A glutamate at the head of a run of lysines and arginines was the most distinctive residue of the site on the target, small ribosomal subunit protein uS8c. The binder was a nanobody (VHH), and each design was made from the best one so far, termed the baseline. All structures and binding effects described here were predicted by computation, and none was measured.

Target sequence: MVRVSVLNDALKSMYNAEKRGKRQVMIRPSSKVIIKFLIVMQRHGYIGEFEYVDDHRAGKIVVELNGRLNKCGVISPRFDVGVKEIEGWTARLLPSRQFGYIVLTTSAGIMDHEEARRKNVGGKVLGFFY

Starting nanobody: QVQLVESGGALVQPGGSLRLSCAASGFTSSIDMMRWYRQAPGKEREWVAAIDLRGGSTTYEDSVKGRFTISRDDARNTVYLQMNSLKPEDTAVYYCAAVTPKPRRGSSIKSYERHWGQGTQVTVSS

A model of the two together, with the target as the first chain:
């Protein structure tokens, strides 16, 4: 059945903190998937700097928030998406074609839908932000 | 730097309407997004609405969808919040915020910062 994922918890924490106008949010535990998702978000300016903090357990990430993030979330299950299907997912999940990003996990790594299209690779839908 | 001044807050009866204004001055050409927040007595501040000034996309908190509309007047660097069908639970201080690029040299990574207004009081009497 559906499991609570650490990525889902992380994105919920960021969304809730941004809704309250907070300057930062702490995410725990950290994971490689979370960090890769955050890198995509940071590249597009939806979050500020983030820093991994070794707490001698599963780790923490402190993320600066800047008011740019309207919403983010995980898509479950991780549906298969071919390159030709990406446009349909953007129309479904994003407010407009020019606003927001879908994050995919592909054989070439975790990337946004624009990079996936450029590389002509499909994968599985991981989540979104806008 | 960017300065924001809210106005239009008032006392209104339930079911009434108000239009809030957020006038921006300073380096306003760099503003990417404008947001409205509100804070009711004894509660945490909460997001209400946002408008992306580049593409015009708008987003709303669920409890205000269909009742509130965010819009802009580019000529006056002003963003509005039209509030209809007001309820007592809409009573709060309403703040606007501007999201602007943060200077970041030697990097292709975009960086942004948020500027706050002083707030305007909206009271909906039961």
């Amino acid at each position: 059945m559906v499991r609570v994922s650490v990525l889902n918890d992380a994105l919920k924490s960021m969304y809730n903190a941004e809704k309250r106008g907070k300057r930062q949010v702490m995410i725990r535990p950290s994971s490689k998937v979370i960090i890769k998702f955050l890198i995509v978000m940071q590249r597009h300016g939806y979050i500020g700097e983030f820093e991994y903090v070794d707490d001698h357990r599963a780790g923490k990430i402190v993320v600066e928030l800047n008011g740019r993030l309207n919403k983010c979330g995980v898509i479950s299950p991780r549906f298969d998406v071919g390159v030709k299907e990406i446009e349909g997912w953007t129309a479904r999940l994003l407010p407009s074609r020019q606003f927001g990003y879908i994050v995919l996990t592909t054989s070439a790594g975790i990337m946004d839908h624009e990079e996936a299209r450029r590389k002509n690779v499909g994968g599985k839908v991981l989540g979104f932000f806008y | 730097q960017v300065q924001l001044v809210e106005s239009g807050g008032a006392l209104v009866q339930p079911g009434g309407s108000l239009r809030l204004s957020c006038a921006a001055s300073g380096f306003t050409s760099s503003i990417d997004m404008m947001r409205w927040y509100r804070q009711a007595p004894g509660k945490e501040r909460e997001w209400v609405a946002a408008i992306d000034l580049r593409g015009g996309s708008t987003t709303y908190e669920d409890s205000v969808k269909g009742r509130f509309t965010i819009s802009r007047d580019d000529a006056r660097n002003t963003v509005y919040l039209q509030m209809n069908s007001l309820k007592p639970e809409d009573t709060a201080v309403y703040y606007c915020a501007a999201v602007t690029p943060k200077p970041r040299r030697g990097s292709s990574i975009k960086s942004y910062e948020r500027h706050w207004g002083q707030g305007t009081q909206v009271t909906v009497s039961s």

Residues were numbered sequentially along each chain, without an antibody scheme. In the starting model, the nanobody's CDR1 lay against target residues G67 to N70, and CDR2 approached target R68 and F99. CDR3 reached the glutamate, E18, and target segments around G21, G45 and N66, while framework residues met target K19 to G21.

The first design combined M33F in CDR1 with K110P in CDR3. The methionine had rested on target R68 and N70, and the lysine on target H44. The predicted verdict on binding was favorable, and the pair entered the baseline. F33 touched R68, P110 lay against target G45, and binder R35 gained a salt bridge to target E18, although binder V99 lost contact with R68. A broader surface against R68 or a stiffer CDR3 may have helped, but neither mutation was tested alone.

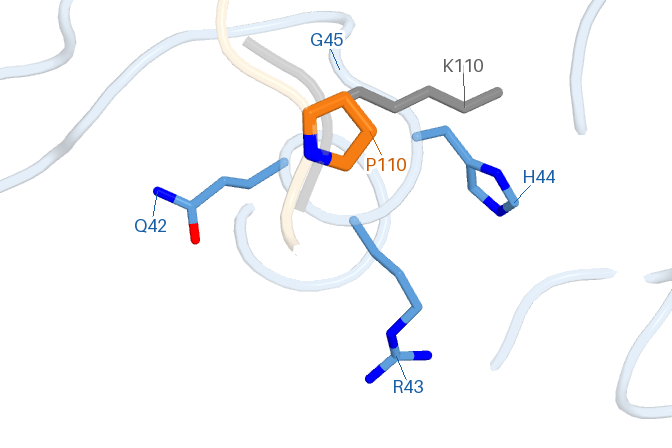
K110P beside target Q42, R43, H44 and G45, with the old side chain in gray, the new one in orange and target residues in blue. Only one of the repeated predictions is pictured each time, with dashes for its possible hydrogen bonds; some don't hold up in repeat predictions, and the text doesn't count them.

R114H replaced a CDR3 arginine that formed a salt bridge with target E18, hydrogen-bonded to the K22 backbone and lay across G21, N66 and G67. With this mutation, the nanobody was predicted to rank far below the baseline. No reliable binding pose emerged. Histidine, shorter and mostly uncharged, probably could not sustain those polar contacts.

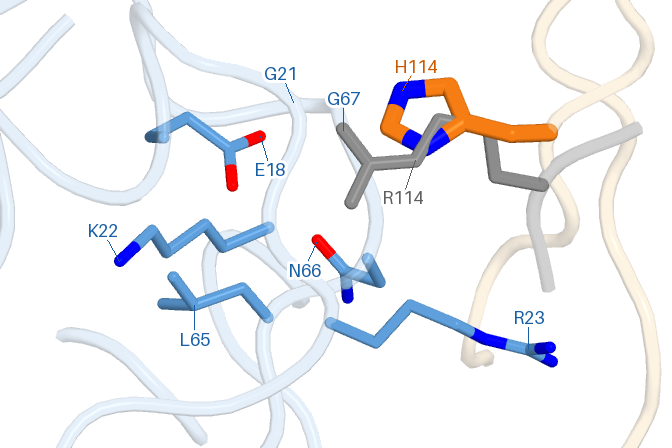
R114H with target E18, G21, K22, N66 and G67.

V99I enlarged a CDR3 valine that touched target G67. Against the baseline, its computed binding was about equivalent, and valine was retained. Isoleucine met the same glycine, its extra carbon apparently finding nothing further to contact.

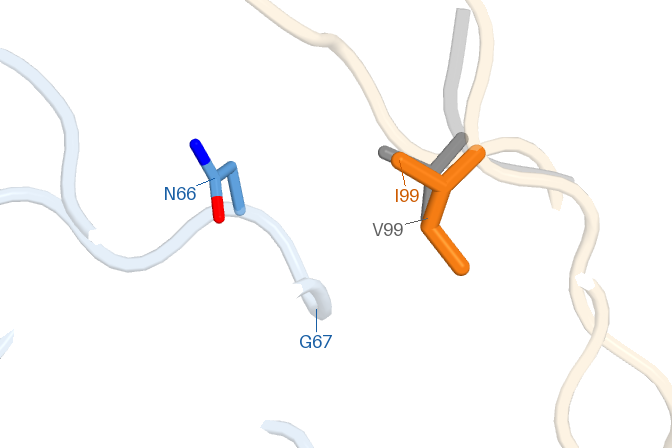
V99I beside target N66 and G67.

R54Y and R114L together removed a CDR2 arginine close to the like-charged target R68 and the CDR3 arginine paired with target E18. The modelled verdict was strongly unfavorable. The nanobody could not be placed with confidence. Leucine's inability to form a salt bridge was a plausible cause, although the tyrosine's effect could not be separated.

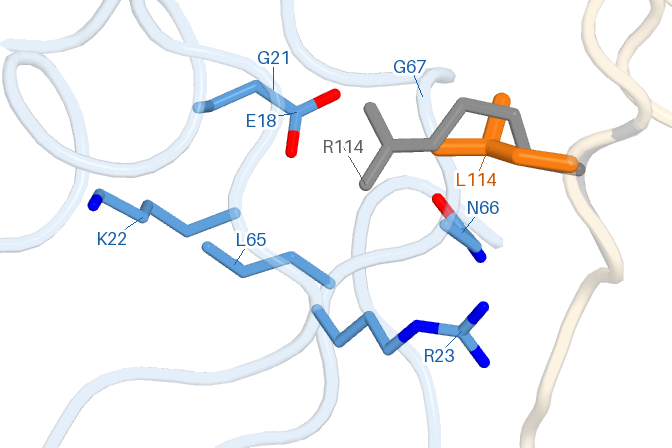
R114L, laid onto the earlier design's pose, near target E18, G21 and K22.

R114K kept the positive charge at the position that engaged target E18 and the K22 backbone. This design was expected to bind far less well than the baseline, and its pose was uncertain. Charge alone seemed insufficient: lysine lacks the flat guanidinium group with which arginine can donate hydrogen bonds in several directions while lying against a loop.

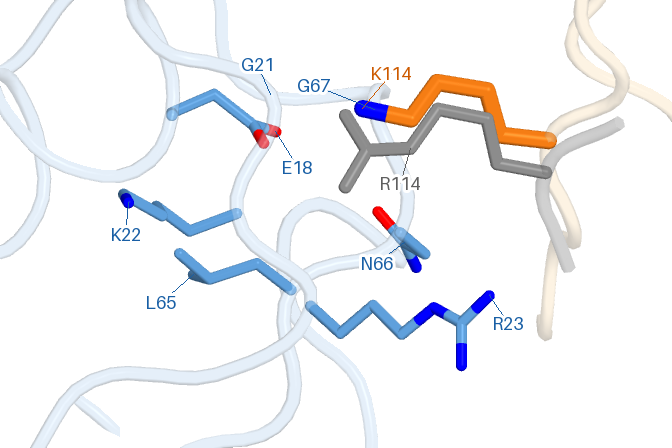
R114K among target E18, G21, K22, N66 and G67.

F33L and R35L altered CDR1, where F33 leaned on target R68. R35 had paired with target E18 and hydrogen-bonded to N70 and the backbone of G67 and L69. Relative to the baseline, predicted binding was much weaker. No dependable pose was found. Leucine's side chain could supply none of the arginine's polar bonds, but losing the aromatic ring may also have contributed.

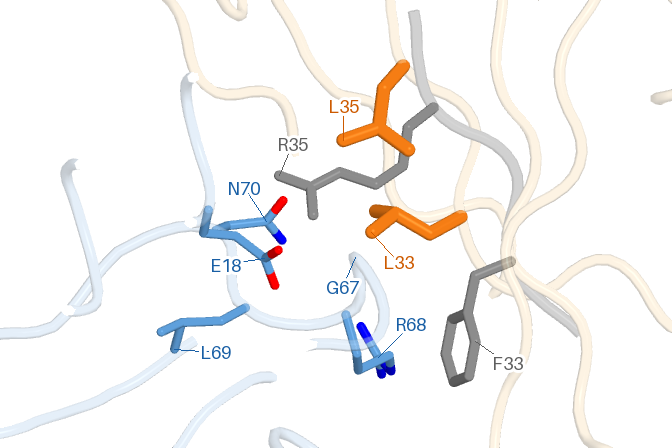
F33L and R35L with target E18 and G67 to N70.

Y112H changed a CDR3 tyrosine that rested on target G45 and N66. The computed effect on binding was unfavorable. Histidine kept N66 but no longer reached G45, and binder R35 lost its packing against target G67. The smaller ring probably covered this surface less completely.

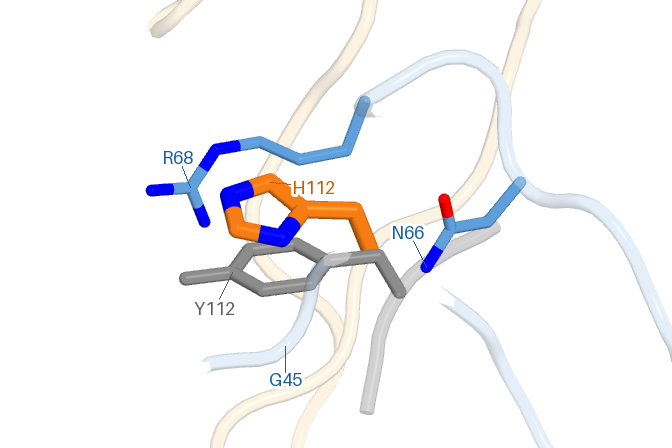
Y112H beside target G45, N66 and R68.

R54D reversed the charge next to target R68, while R114H in the same design replaced the partner of target E18. With both, the nanobody ranked far below the baseline in predicted binding. Its position on the target was unresolved. Because R114H alone had behaved similarly, any benefit from the aspartate could have been masked.

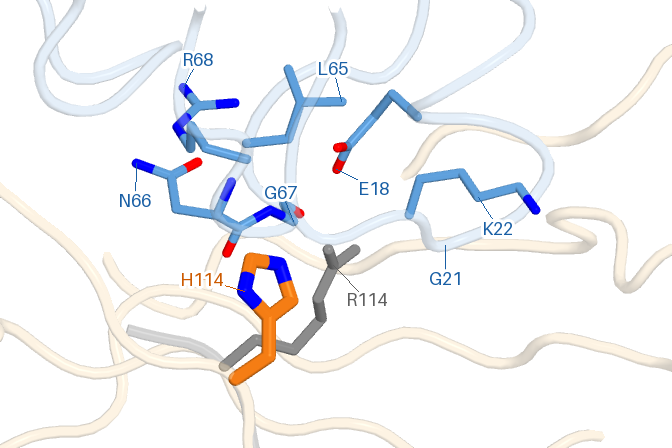
R114H, superimposed on the earlier design's pose, near target E18, K22 and R68.

F33Y added a hydroxyl to the ring lying against target R68. Compared with the baseline, modelled binding was essentially unchanged, so phenylalanine stayed. Tyrosine kept the packing and hydrogen-bonded to R68, while binder I109 shifted from target Q42 to R43. The new bond may only have repaid the cost of taking the hydroxyl out of water.

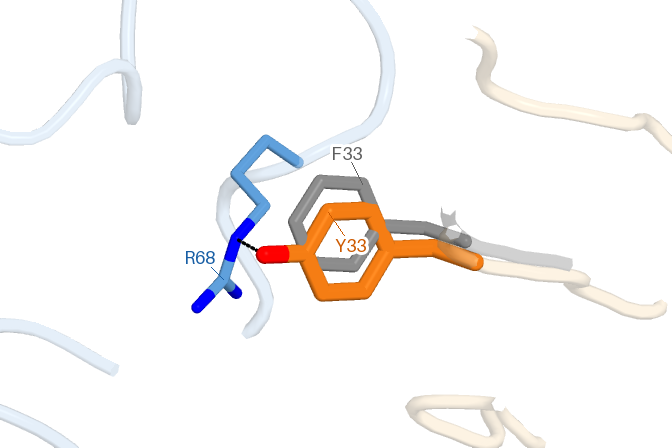
F33Y against target R68.

S57V replaced a CDR2 serine in contact with target F99. The predicted verdict was favorable, and the mutation was carried forward. Valine touched the same phenylalanine; elsewhere, binder I109 gained contact with target R43, and binder E44 lost its salt bridge to target R20. A branched, nonpolar side chain probably suited the aromatic ring better than a hydroxyl had.

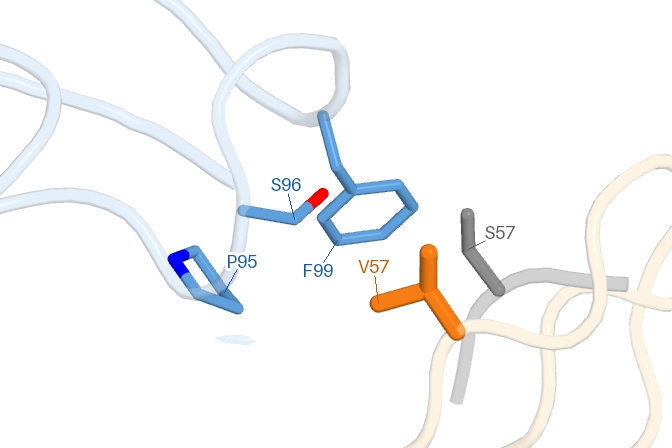
S57V near target P95, S96 and F99.

V99I was tried again on this baseline, where the binder's valine still touched target G67. The design was predicted to rank alongside the baseline and was not adopted. Isoleucine again met G67, while binder P110 gained contact with target G45 and binder R35 lost its hydrogen bond to target N70. Extra bulk here appeared tolerated but unrewarded in both backgrounds.

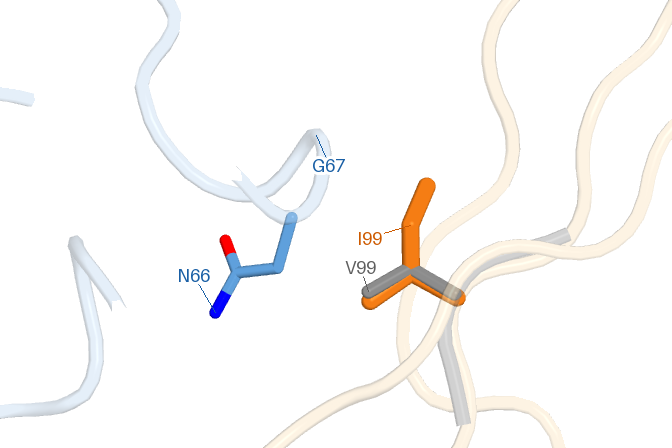
V99I with target N66 and G67.

R114W put an indole in place of the arginine, which now bonded to the backbone of target G21 as well as that of K22, while still pairing with E18. Against the baseline, computed binding was far weaker. The model offered no trustworthy pose. A large, flat side chain apparently could not stand in for arginine's charge and hydrogen bonding.

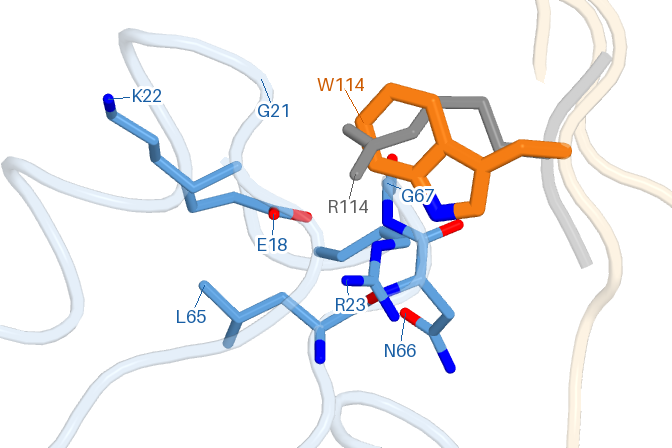
R114W, laid onto the earlier design's pose, with target E18, G21, K22 and G67.

R35T shortened the CDR1 residue that hydrogen-bonded to target N70 and the backbone of G67 and L69. The modelled verdict was unfavorable. Threonine made no persistent contact with the target, and binder R114 lost its bond to the target G21 backbone, although binder E44 regained its salt bridge to target R20. Threonine was probably too short to reach the loop that arginine had held.

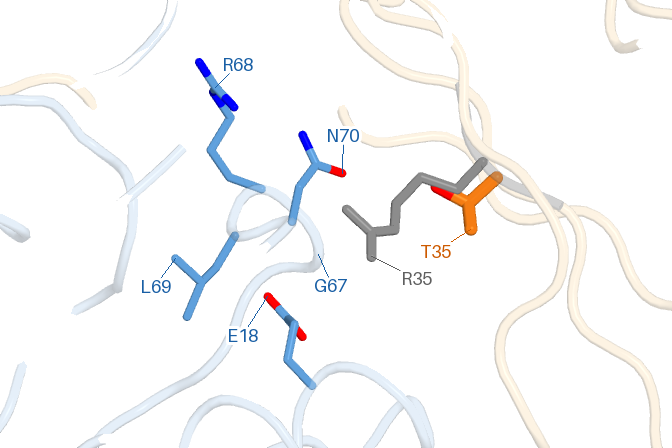
R35T near target E18, G67, L69 and N70.

R104N removed the charge from a CDR3 residue that formed a salt bridge with target E49. In predicted binding, this design stood about level with the baseline, which was kept. Asparagine found no lasting partner on the target. The bridge therefore seemed to contribute little, as is common when water competes for both charges.

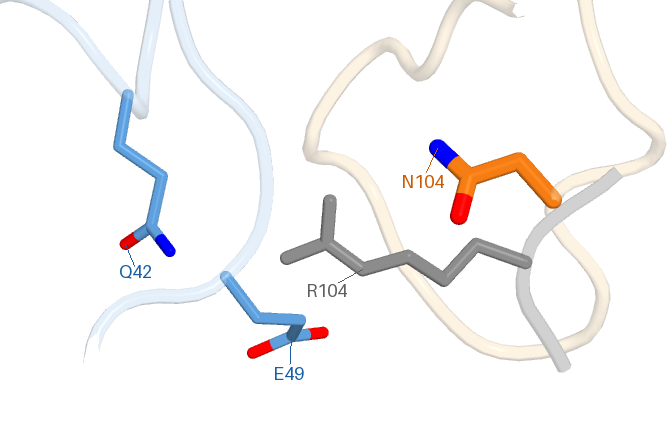
R104N with target Q42 and E49.

Y112F deleted the hydroxyl from the ring on target G45 and N66. Compared with the baseline, expected binding was weaker. Phenylalanine retained both contacts, and binder E44 gained a salt bridge to target R20, so the contacts did not explain the loss. Together with Y112H, the result suggested that the whole phenolic side chain mattered.

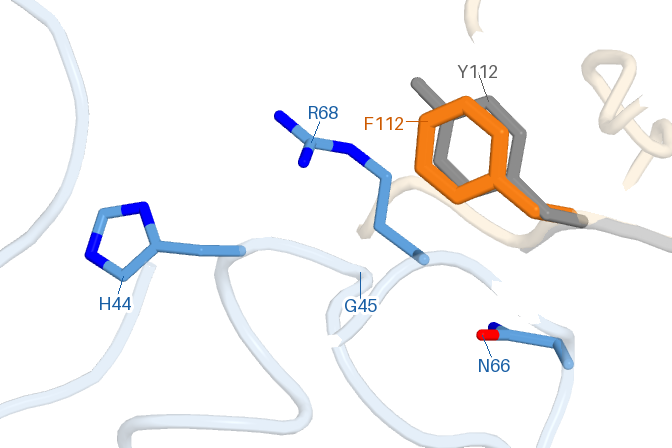
Y112F beside target H44, G45, N66 and R68.

T59L changed a CDR2 threonine that touched target Y130. The computed verdict was favorable, and leucine joined the baseline. It kept Y130 and also reached target N70, P95 and F99. The longer, nonpolar side chain probably filled out the largely hydrophobic patch that binder V57 already bordered.

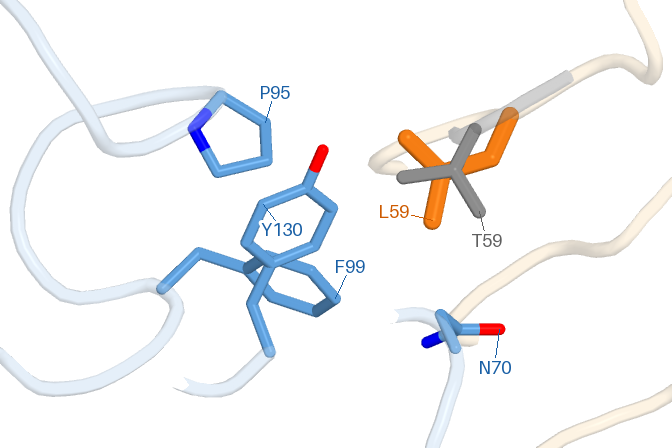
T59L among target N70, P95, F99 and Y130.

R114E reversed the charge of the residue that bridged to target E18 and bonded to the backbone of G21 and K22. With it, the nanobody was predicted to fall far below the baseline. Glutamate only grazed target N66 and G67, and binder R45 lost its hydrogen bond to the target R20 backbone, although binder R35 picked up a salt bridge to E18. Repulsion from E18 may have compounded the loss of arginine's bonding geometry, a loss shared by every substitution here.

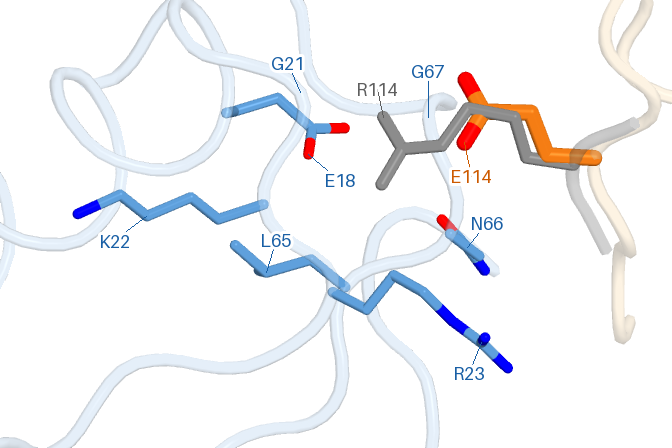
R114E with target E18, G21, K22, N66 and G67.

The best design overall carried M33F, S57V, T59L and K110P. It was predicted to bind far better than the starting nanobody, and its interface was modelled with confidence.

Final nanobody: QVQLVESGGALVQPGGSLRLSCAASGFTSSIDFMRWYRQAPGKEREWVAAIDLRGGVTLYEDSVKGRFTISRDDARNTVYLQMNSLKPEDTAVYYCAAVTPKPRRGSSIPSYERHWGQGTQVTVSS

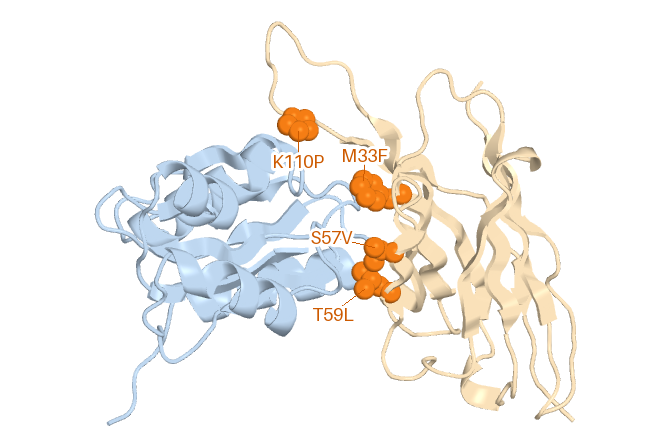
The whole final complex, with the target in pale blue, the binder in pale orange and side chains that differ from the start as orange spheres.

Taken together, the predictions favored a binder anchored by arginines at positions 114 and 35. R114 joined target E18 to the backbone of G21 and K22, and every design that replaced it, even with lysine, fared far worse. R35 held the target segment from G67 to N70. Around these anchors, the models preferred tyrosine at binder position 112, over target G45 and N66, and accepted either phenylalanine or tyrosine at 33, against target R68. Proline at 110 was supported only jointly with M33F.

The predicted gains traceable to single mutations came from CDR2, where valine at 57 and leucine at 59 replaced small polar residues facing the target patch of P95, F99 and Y130. Extra bulk at binder position 99, an added hydrogen bond at 33 and the salt bridge from 104 made little difference. The predictions thus favored nonpolar coverage of that patch, and weighed against replacing either anchoring arginine or trimming the tyrosine at 112.